# An antibody interface with a bacterial Trp-rich protein

The surface covered by the binder is a stretch of β-strands and adjoining loops, where lysines and arginines lie among tryptophans and other nonpolar side chains. It belongs to a bacterial TIGR02450 family Trp-rich protein, and the binder is an antibody Fv. All structures and outcomes here express a prediction model's view of the interface, and none was measured in a laboratory.

Target sequence: MNYLKTKWTSVEKINGWRHYEVRNVHKKNKKLELFSVCDRNNSIMVDLNEIKDKTKWIPGWKEIV

Starting design: VH: QVQLQQPGAELVMPGASVKLSCKASGYTFDDHRDHWVKQRPGEGLEWIGEIFWIIGGRNDNQKFKGKATLTVDKSSSTAYMQLSSLTSEDSAVYYCARDASEYFQGGDFDYWGQGTSVTVSS VL: DIQMTQSPSSLSASLGGKVTITCKASQDLNYLVAWYQHKPGKGPRLLIHYLNKLHPGIPSRFSGSGSGRDYSFSISNLEPVDIATYYCLQTLIRDTFGAGTKLELK

The predicted pose of the binder on its target:
Amino acid sequence: MNYLKTKWTSVEKINGWRHYEVRNVHKKNKKLELFSVCDRNNSIMVDLNEIKDKTKWIPGWKEIV
Amino acid sequence: QVQLQQPGAELVMPGASVKLSCKASGYTFDDHRDHWVKQRPGEGLEWIGEIFWIIGGRNDNQKFKGKATLTVDKSSSTAYMQLSSLTSEDSAVYYCARDASEYFQGGDFDYWGQGTSVTVSS
Amino acid sequence: DIQMTQSPSSLSASLGGKVTITCKASQDLNYLVAWYQHKPGKGPRLLIHYLNKLHPGIPSRFSGSGSGRDYSFSISNLEPVDIATYYCLQTLIRDTFGAGTKLELK
Repeated sequence: MNYLKTKWTSVEKINGWRHYEVRNVHKKNKKLELFSVCDRNNSIMVDLNEIKDKTKWIPGWKEIV
Repeated sequence: QVQLQQPGAELVMPGASVKLSCKASGYTFDDHRDHWVKQRPGEGLEWIGEIFWIIGGRNDNQKFKGKATLTVDKSSSTAYMQLSSLTSEDSAVYYCARDASEYFQGGDFDYWGQGTSVTVSS
Repeated sequence: DIQMTQSPSSLSASLGGKVTITCKASQDLNYLVAWYQHKPGKGPRLLIHYLNKLHPGIPSRFSGSGSGRDYSFSISNLEPVDIATYYCLQTLIRDTFGAGTKLELK
């Protein structure tokens, strides 16, 4: 699966934000760099195993109730 | 069916501001961003910026900093771009567009409005 | 910001022929390039996205290729309906159009 430009929602807020987009893939380390859609200076590194964990990440940009 | 509805034309005075609308329908807005694109007569396409429906965040082309302000109003299903301090260089067709429907592979502009022709009178 | 250098600025080619348009980026795009057709009086039309994926309804005579910073777009078996201006777009960050290529038929 190609993760670049994929859209994600964090179940728990991370640095105050939930909505992220993958803008870099670090293939050697198997990590994704996700940027907050509202704060371009807010990036996080997420393991490929973590992004597949549906208890932590929802595909797409969704509202959390 | 996806639709992006823009007014056909706006005639405005130099030094004024204009607020262009893009009424969206037929899709789930939160999964998408709205883009704005400028084209002057006889010139190429120029990206102005993007805005995210889900929370209203923006990324702008630095060239348009201070010129263009993007907003969205989910209650009216409308994206807006305000152009300020108008000059003849702002006379152009302005398009709105959305990014692709696949939330795993966003980024391309798959649906476009028909464009609004802005004329700044002398 | 990512610079997109599109070449050539114009092309003249024969019916049934093939043309190739190139875009060079100032940094690696990881295949995040799209190609648009724009005709006067109409909004732009998406042809190809993510390097080489045809948008639904686009004929297979349109193609894309490339990697890293260097990307190409080709039209084979040219038809009169292909008279248009063509643009590349990088979609990695703060999207950037190439300057465009005007296609004319001889």

Numbering runs sequentially along each chain. Binder residues are marked HC (heavy chain) or LC (light chain), and unmarked residues belong to the target. Each variant is built on, and compared with, the running best.

## The heavy-chain loops and the region around Val37

The first variant has leucine in place of HC Ile55, which rests against Trp17, Val37 and Cys38 from CDR-H2, and arginine in place of HC Gln105, which grazes Asn2, Lys5 and Thr6 from CDR-H3. The pair is predicted to weaken binding greatly. No reliable pose emerges, so neither substitution can be singled out.

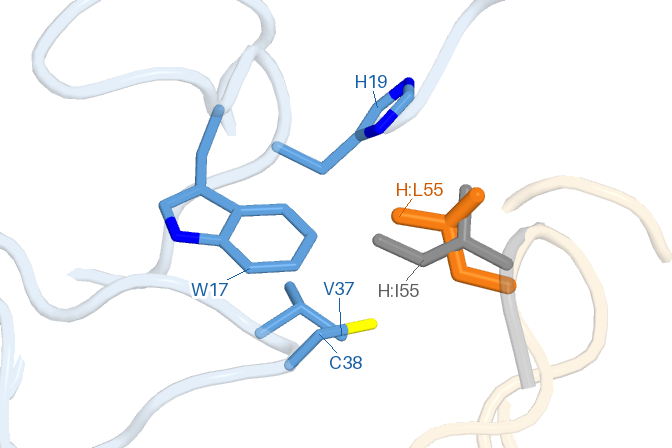
Leucine in place of HC Ile55 near target Trp17, Val37 and Cys38, with the old side chain gray, the new one orange and the target's residues blue. Each close-up shows one of several predicted models, with close polar atoms joined by dashes; the text follows the consensus of the predictions, so the two can differ.

Next comes serine in place of HC Arg33, a CDR-H1 residue that forms a salt bridge with Glu21 but sits near the like charges of Lys5 and Arg23. The predicted effect is strongly negative, and the complex cannot be placed with confidence. Serine probably leaves a gap that relief from repulsion cannot offset.

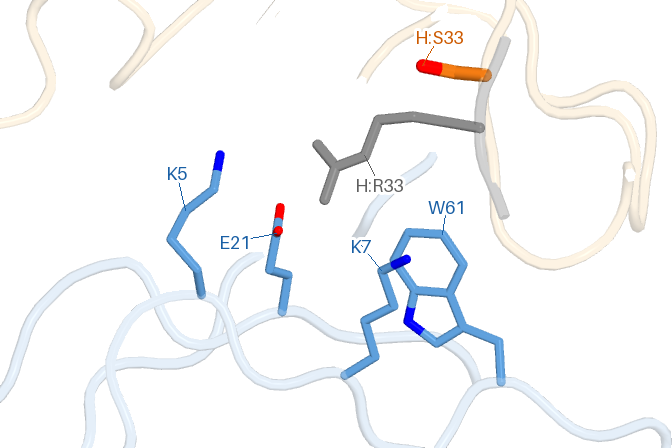
Serine in place of HC Arg33, with target Lys5, Glu21 and Trp61.

Tyrosine in place of the same HC Arg33 is combined with aspartate in place of LC Thr91, whose backbone hydrogen-bonds to Lys5 from CDR-L3. This variant is superior by the score and becomes the running best. HC Tyr33 lies against Val37 and Trp61 and hydrogen-bonds to the Val37 backbone, while LC Asp91 forms salt bridges with Lys5 and Arg23. Together they plausibly turn repulsion into attraction while keeping the space filled.

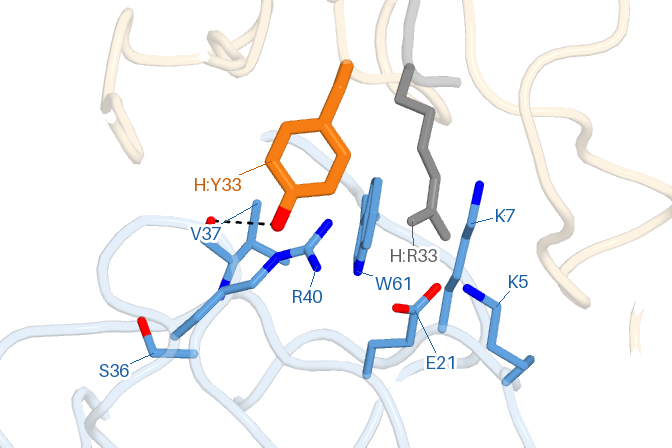
Tyrosine in place of HC Arg33, with target Glu21, Val37 and Trp61.

## The light-chain loops and the N-terminal segment

The following variant carries phenylalanine in place of LC Asn30, histidine in place of LC Arg94 and arginine in place of LC Asp95. LC Asn30 hydrogen-bonds to Asn24 and the Arg23 backbone, LC Arg94 skims Arg40 and Asn41, and LC Asp95 pairs with Arg40. The result is far inferior by the score, with no dependable pose. Lost hydrogen bonds and a positive charge facing Arg40 are both possible causes.

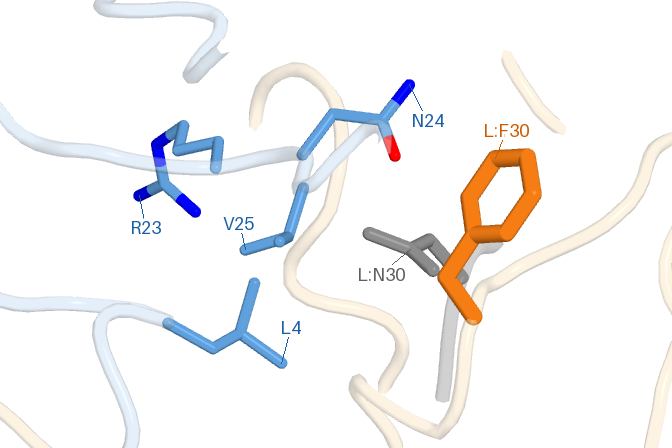
Phenylalanine in place of LC Asn30, with target Leu4, Arg23 and Asn24.

Arginine in place of HC Gln105 returns, now with tyrosine in place of LC Leu92. Here the glutamine bonds to the backbone of Asn2 and Leu4 and touches Lys5 and Thr6, while the leucine makes a backbone hydrogen bond to Arg23. The combination is predicted to strengthen binding and is carried forward. Those hydrogen bonds persist, and LC Tyr92 adds packing against Arg23, a natural partner for an aromatic ring. The first variant's loss may therefore reflect HC Leu55 or the earlier background.

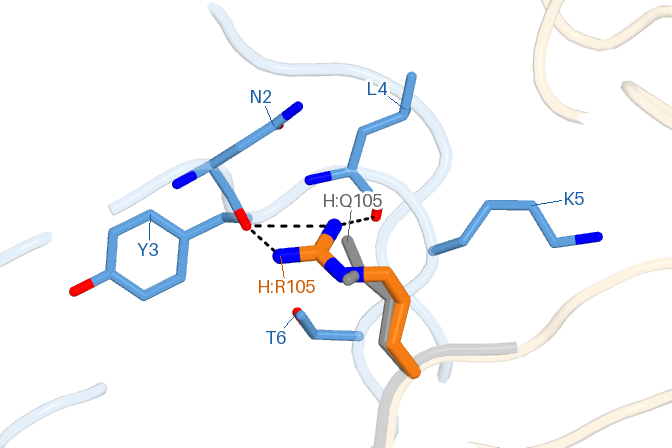
Arginine in place of HC Gln105, with target Asn2, Leu4 and Lys5.

Three substitutions follow together: leucine in place of HC Ile54, valine in place of HC Gly106 and asparagine in place of LC Ile93. HC Ile54 contacts His19, Trp61, Lys62 and Glu63, HC Gly106 shares a backbone hydrogen bond with Lys5, and LC Ile93 leans on Phe35. The predicted effect is positive, and all three are retained. HC Leu54 gives up Trp61 and LC Asn93 makes little contact, but HC Val106 keeps the backbone bond and packs against Lys5, Lys7, Glu21 and Trp61. Filling the space beside the former glycine is a likely, though unisolated, benefit.

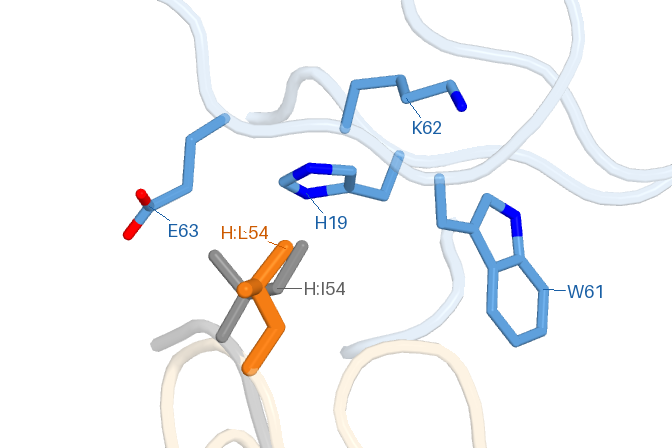
Leucine in place of HC Ile54, with target His19, Trp61, Lys62 and Glu63.

## The Arg40 loop and the region around Lys7

Phenylalanine in place of HC Asn59 accompanies arginine in place of LC Asn93. The former asparagine, in CDR-H2, packs against Arg40 and hydrogen-bonds to the backbone of Val37 and Arg40, whereas the latter only brushes Arg23 and Arg40. Binding is predicted to weaken sharply. LC Arg93 reaches Phe35 and the Arg40 backbone, and HC Phe59 lies along Asp39, Arg40 and Asn41. The ring cannot make the asparagine's hydrogen bonds, which may outweigh these gains.

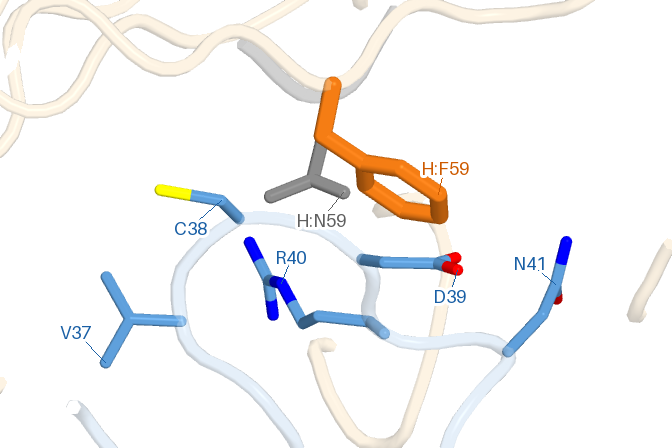
Phenylalanine in place of HC Asn59, with target Val37, Asp39, Arg40 and Asn41.

Another variant has tryptophan in place of HC Asp31, serine in place of HC Arg58 and tyrosine in place of LC Arg94. HC Asp31 touches Trp61 and holds Lys7 by a salt bridge and a backbone hydrogen bond, HC Arg58 grazes Cys38, and LC Arg94 bonds to Asn41. It is markedly inferior by the score. The new rings add packing on Lys62 and Arg40, respectively, and the serine still grazes Cys38. Loss of the Lys7 salt bridge is one plausible cause.

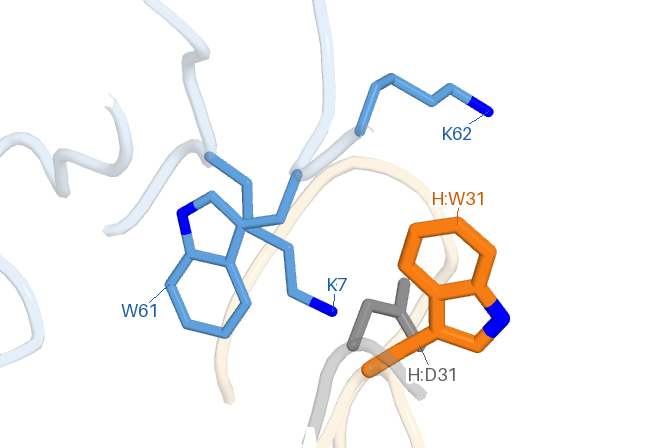
Tryptophan in place of HC Asp31, with target Lys7, Trp61 and Lys62.

Proline in place of LC Asp95 alters a residue that by now has no consistent target contact. The substitution is predicted to strengthen binding and joins the running best. The proline scarcely reaches Arg40, but LC Asp91 gains a salt bridge and LC Asn93 a backbone hydrogen bond to that residue. The benefit seems indirect, perhaps because removing a nearby negative charge lets Arg40 settle against these partners.

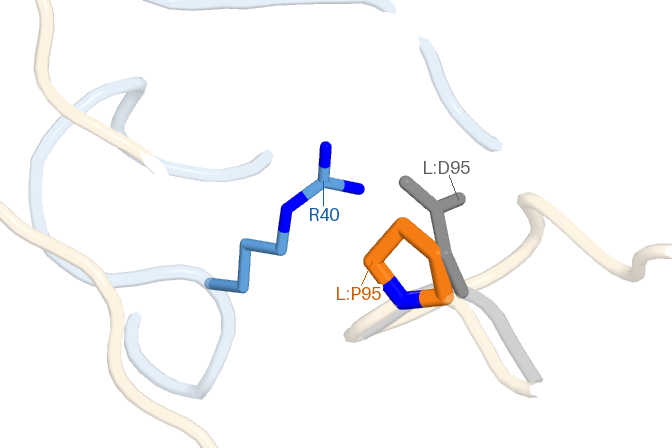
Proline in place of LC Asp95, with target Arg40.

With tyrosine in place of LC Pro95, at that same marginal contact with Arg40, the predicted effect is about neutral, and proline stays. The tyrosine is equally peripheral, and contacts elsewhere shift in both directions. This suggests that proline's rigidity is not essential here.

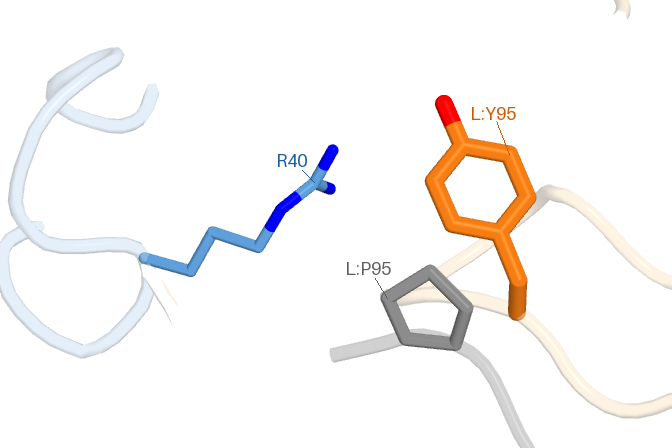
Tyrosine in place of LC Pro95, with target Arg40.

## Contacts along the target backbone

Serine in place of HC Asn59, the partner of the Val37 and Arg40 backbone, is paired with proline in place of HC Val106, which bonds to the Lys5 backbone and packs among Lys5, Lys7, Glu21 and Trp61. The predicted effect is strongly negative, leaving no credible pose. Serine may be too short to reach, and proline lacks a backbone NH, so either could disrupt a hydrogen-bonded anchor.

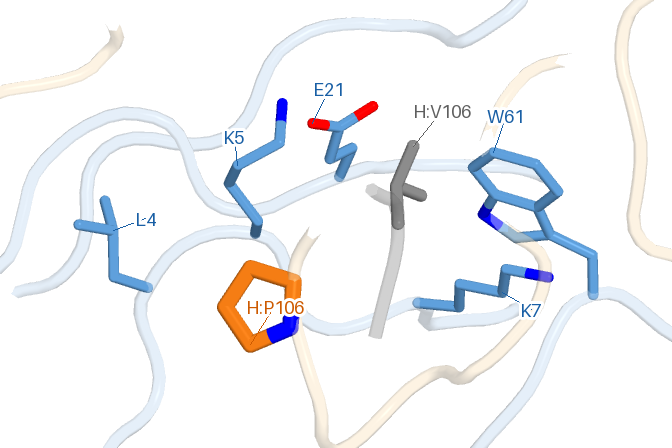
Proline in place of HC Val106, laid onto the earlier design's pose, with target Lys5, Lys7, Glu21 and Trp61.

The next variant has glutamine in place of HC Tyr33, which packs and hydrogen-bonds at Val37, and leucine in place of HC Arg105, which touches Lys5 and bonds to the backbone of Asn2 and Leu4. It is predicted to weaken binding substantially. HC Gln33 contacts only Trp61 and HC Leu105 only Thr6, and HC Asp31 loses its Lys7 salt bridge. Giving up backbone anchors at both positions probably loosens the interface.

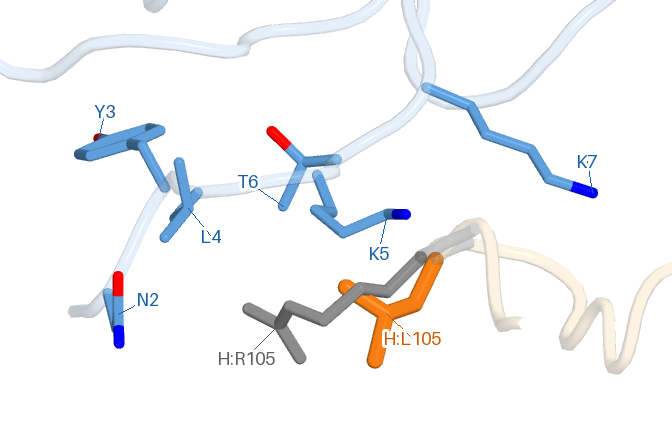
Leucine in place of HC Arg105, with target Asn2, Leu4, Lys5 and Thr6.

Glutamine in place of HC Asn59, on its own, lengthens the amide that binds the Val37 and Arg40 backbone. The variant is far inferior by the score. Both hydrogen bonds survive and packing extends to Cys38 and Asp39, although LC Tyr92 no longer packs on Arg23. The contacts do not explain so large a loss, but the site may demand asparagine's exact length.

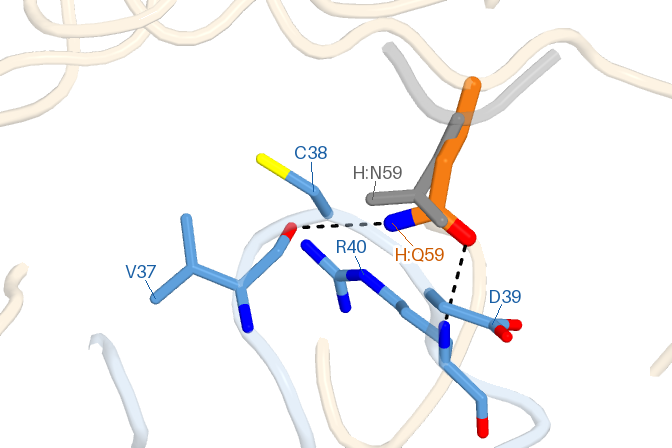
Glutamine in place of HC Asn59, with target Val37, Cys38, Asp39 and Arg40.

Leucine in place of HC Phe104 comes with tyrosine in place of LC Asn30. The phenylalanine covers Thr6, Trp8 and Pro59 and shares a backbone hydrogen bond with Lys7, while the asparagine bonds to Arg23 and Asn24. Predicted binding is essentially unchanged, and the running best stands. HC Leu104 keeps the backbone bond and packs on Pro59 and Gly60, while LC Tyr30 only skims Leu4 and Asn24. Both positions appear tolerant, unless opposing effects cancel.

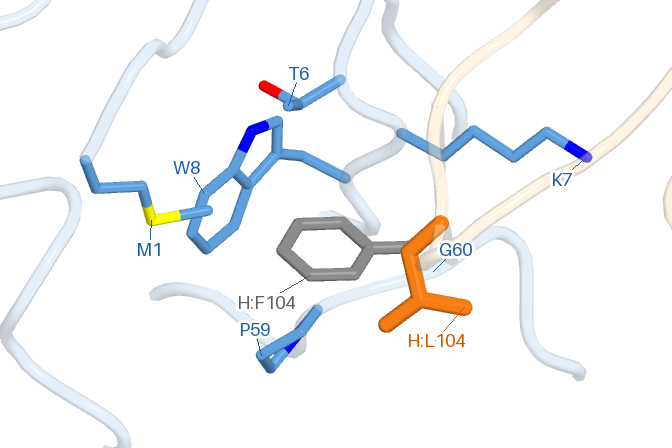
Leucine in place of HC Phe104, with target Thr6, Lys7, Trp8 and Pro59.

## The surface around Val37, His19 and Arg40

Glycine in place of HC Tyr33, isoleucine in place of HC Gly57 and glutamine in place of LC Asn93 enter together. HC Tyr33 holds Val37, HC Gly57 grazes Cys38, and LC Asn93 hydrogen-bonds to Arg40 and Asn41. The predicted effect is severely negative, and no trustworthy pose results. The causes cannot be separated, though emptying HC position 33 recalls the serine variant.

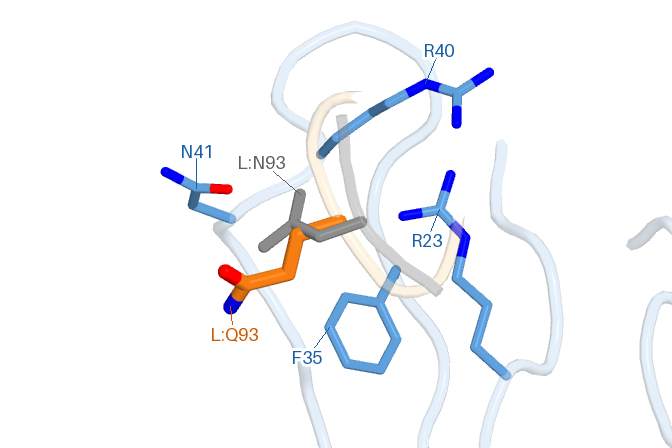
Glutamine in place of LC Asn93, with target Phe35, Arg40 and Asn41.

A further variant has valine in place of HC Phe52, whose ring spans His19, Val37, Cys38 and Trp61, and aspartate in place of HC Asn59, beside the Val37 and Arg40 backbone. These are predicted to weaken binding greatly. HC Val52 reaches only Val37 and Trp61, and HC Asp59 rests on Arg40 without either hydrogen bond. Reduced nonpolar coverage and the loss of the amide donor probably both matter.

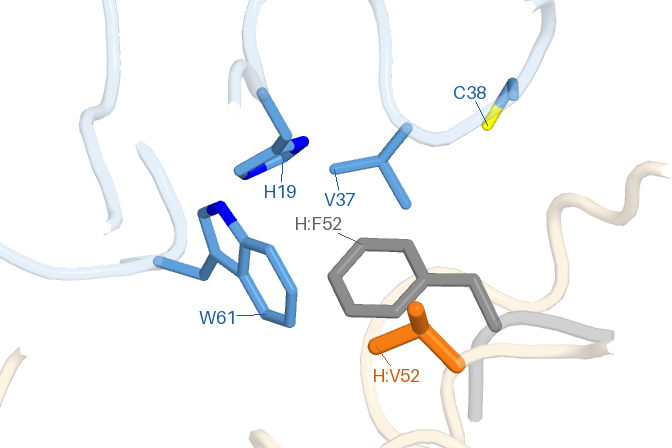
Valine in place of HC Phe52, with target His19, Val37, Cys38 and Trp61.

Tryptophan in place of HC Leu54 enlarges a side chain that lies against His19, Lys62 and Glu63. By the score, the variant is greatly inferior. The indole adds contact with Trp61, but HC Phe52 loses His19 and Cys38, and HC Asp31 loses Trp61. The bulky ring seems to displace its neighbours.

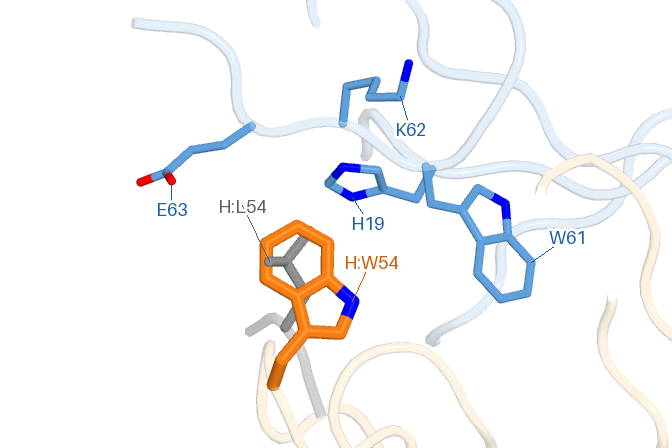
Tryptophan in place of HC Leu54, with target His19, Trp61, Lys62 and Glu63.

Methionine in place of HC Glu50, a salt-bridge partner of Arg40, is combined with tyrosine in place of HC Ser101, which hydrogen-bonds to Lys7. The predicted effect is negative. HC Met50 merely packs on Arg40, HC Tyr101 hardly meets Lys7, and HC Tyr33 trades its Val37 hydrogen bond for bonds to Glu21 and Arg40. These basic residues apparently suit polar partners better than added bulk.

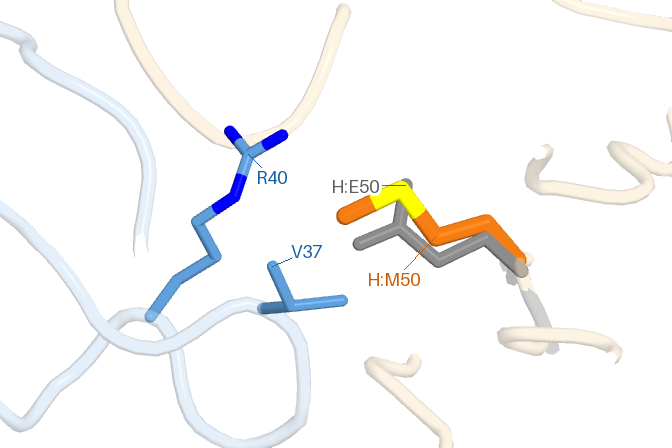
Methionine in place of HC Glu50, with target Val37 and Arg40.

## The complete interface

The overall best design is the variant that introduced LC Pro95. It also carries HC Tyr33, HC Leu54, HC Arg105, HC Val106, LC Asp91, LC Tyr92 and LC Asn93. It is far superior to the starting design by the score, and its interface is predicted with confidence.

Final design: VH: QVQLQQPGAELVMPGASVKLSCKASGYTFDDHYDHWVKQRPGEGLEWIGEIFWLIGGRNDNQKFKGKATLTVDKSSSTAYMQLSSLTSEDSAVYYCARDASEYFRVGDFDYWGQGTSVTVSS VL: DIQMTQSPSSLSASLGGKVTITCKASQDLNYLVAWYQHKPGKGPRLLIHYLNKLHPGIPSRFSGSGSGRDYSFSISNLEPVDIATYYCLQDYNRPTFGAGTKLELK

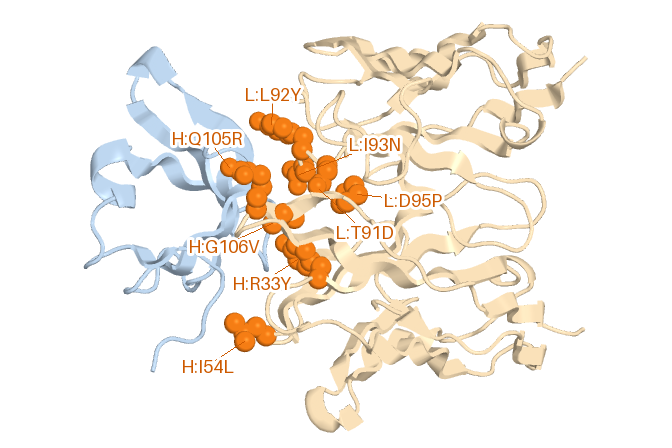
The whole final complex, with the target pale blue, the binder pale orange and the side chains that differ from the start as orange spheres.

The predictions favor acidic partners for the target's basic residues: HC Asp31 for Lys7, HC Glu50 for Arg40, and LC Asp91 for Lys5 and Arg40. They favor aromatic rings at HC 33 and HC 52 over the surface around Val37, a tyrosine at LC 92 against Arg23, and medium aliphatic side chains at HC 54, HC 55 and HC 106. The exposed target backbone is best met by hydrogen-bonding groups, notably asparagine at HC 59, a long polar side chain at HC 105 and the main chain of CDR-H3. LC 95 accepts proline or tyrosine, and HC 104 and LC 30 appear to allow some variation.

Many of these preferences are inferred from combined substitutions. The clearest things to avoid, each tested alone, are a small side chain at HC 33, tryptophan at HC 54 and even a modest lengthening of HC Asn59.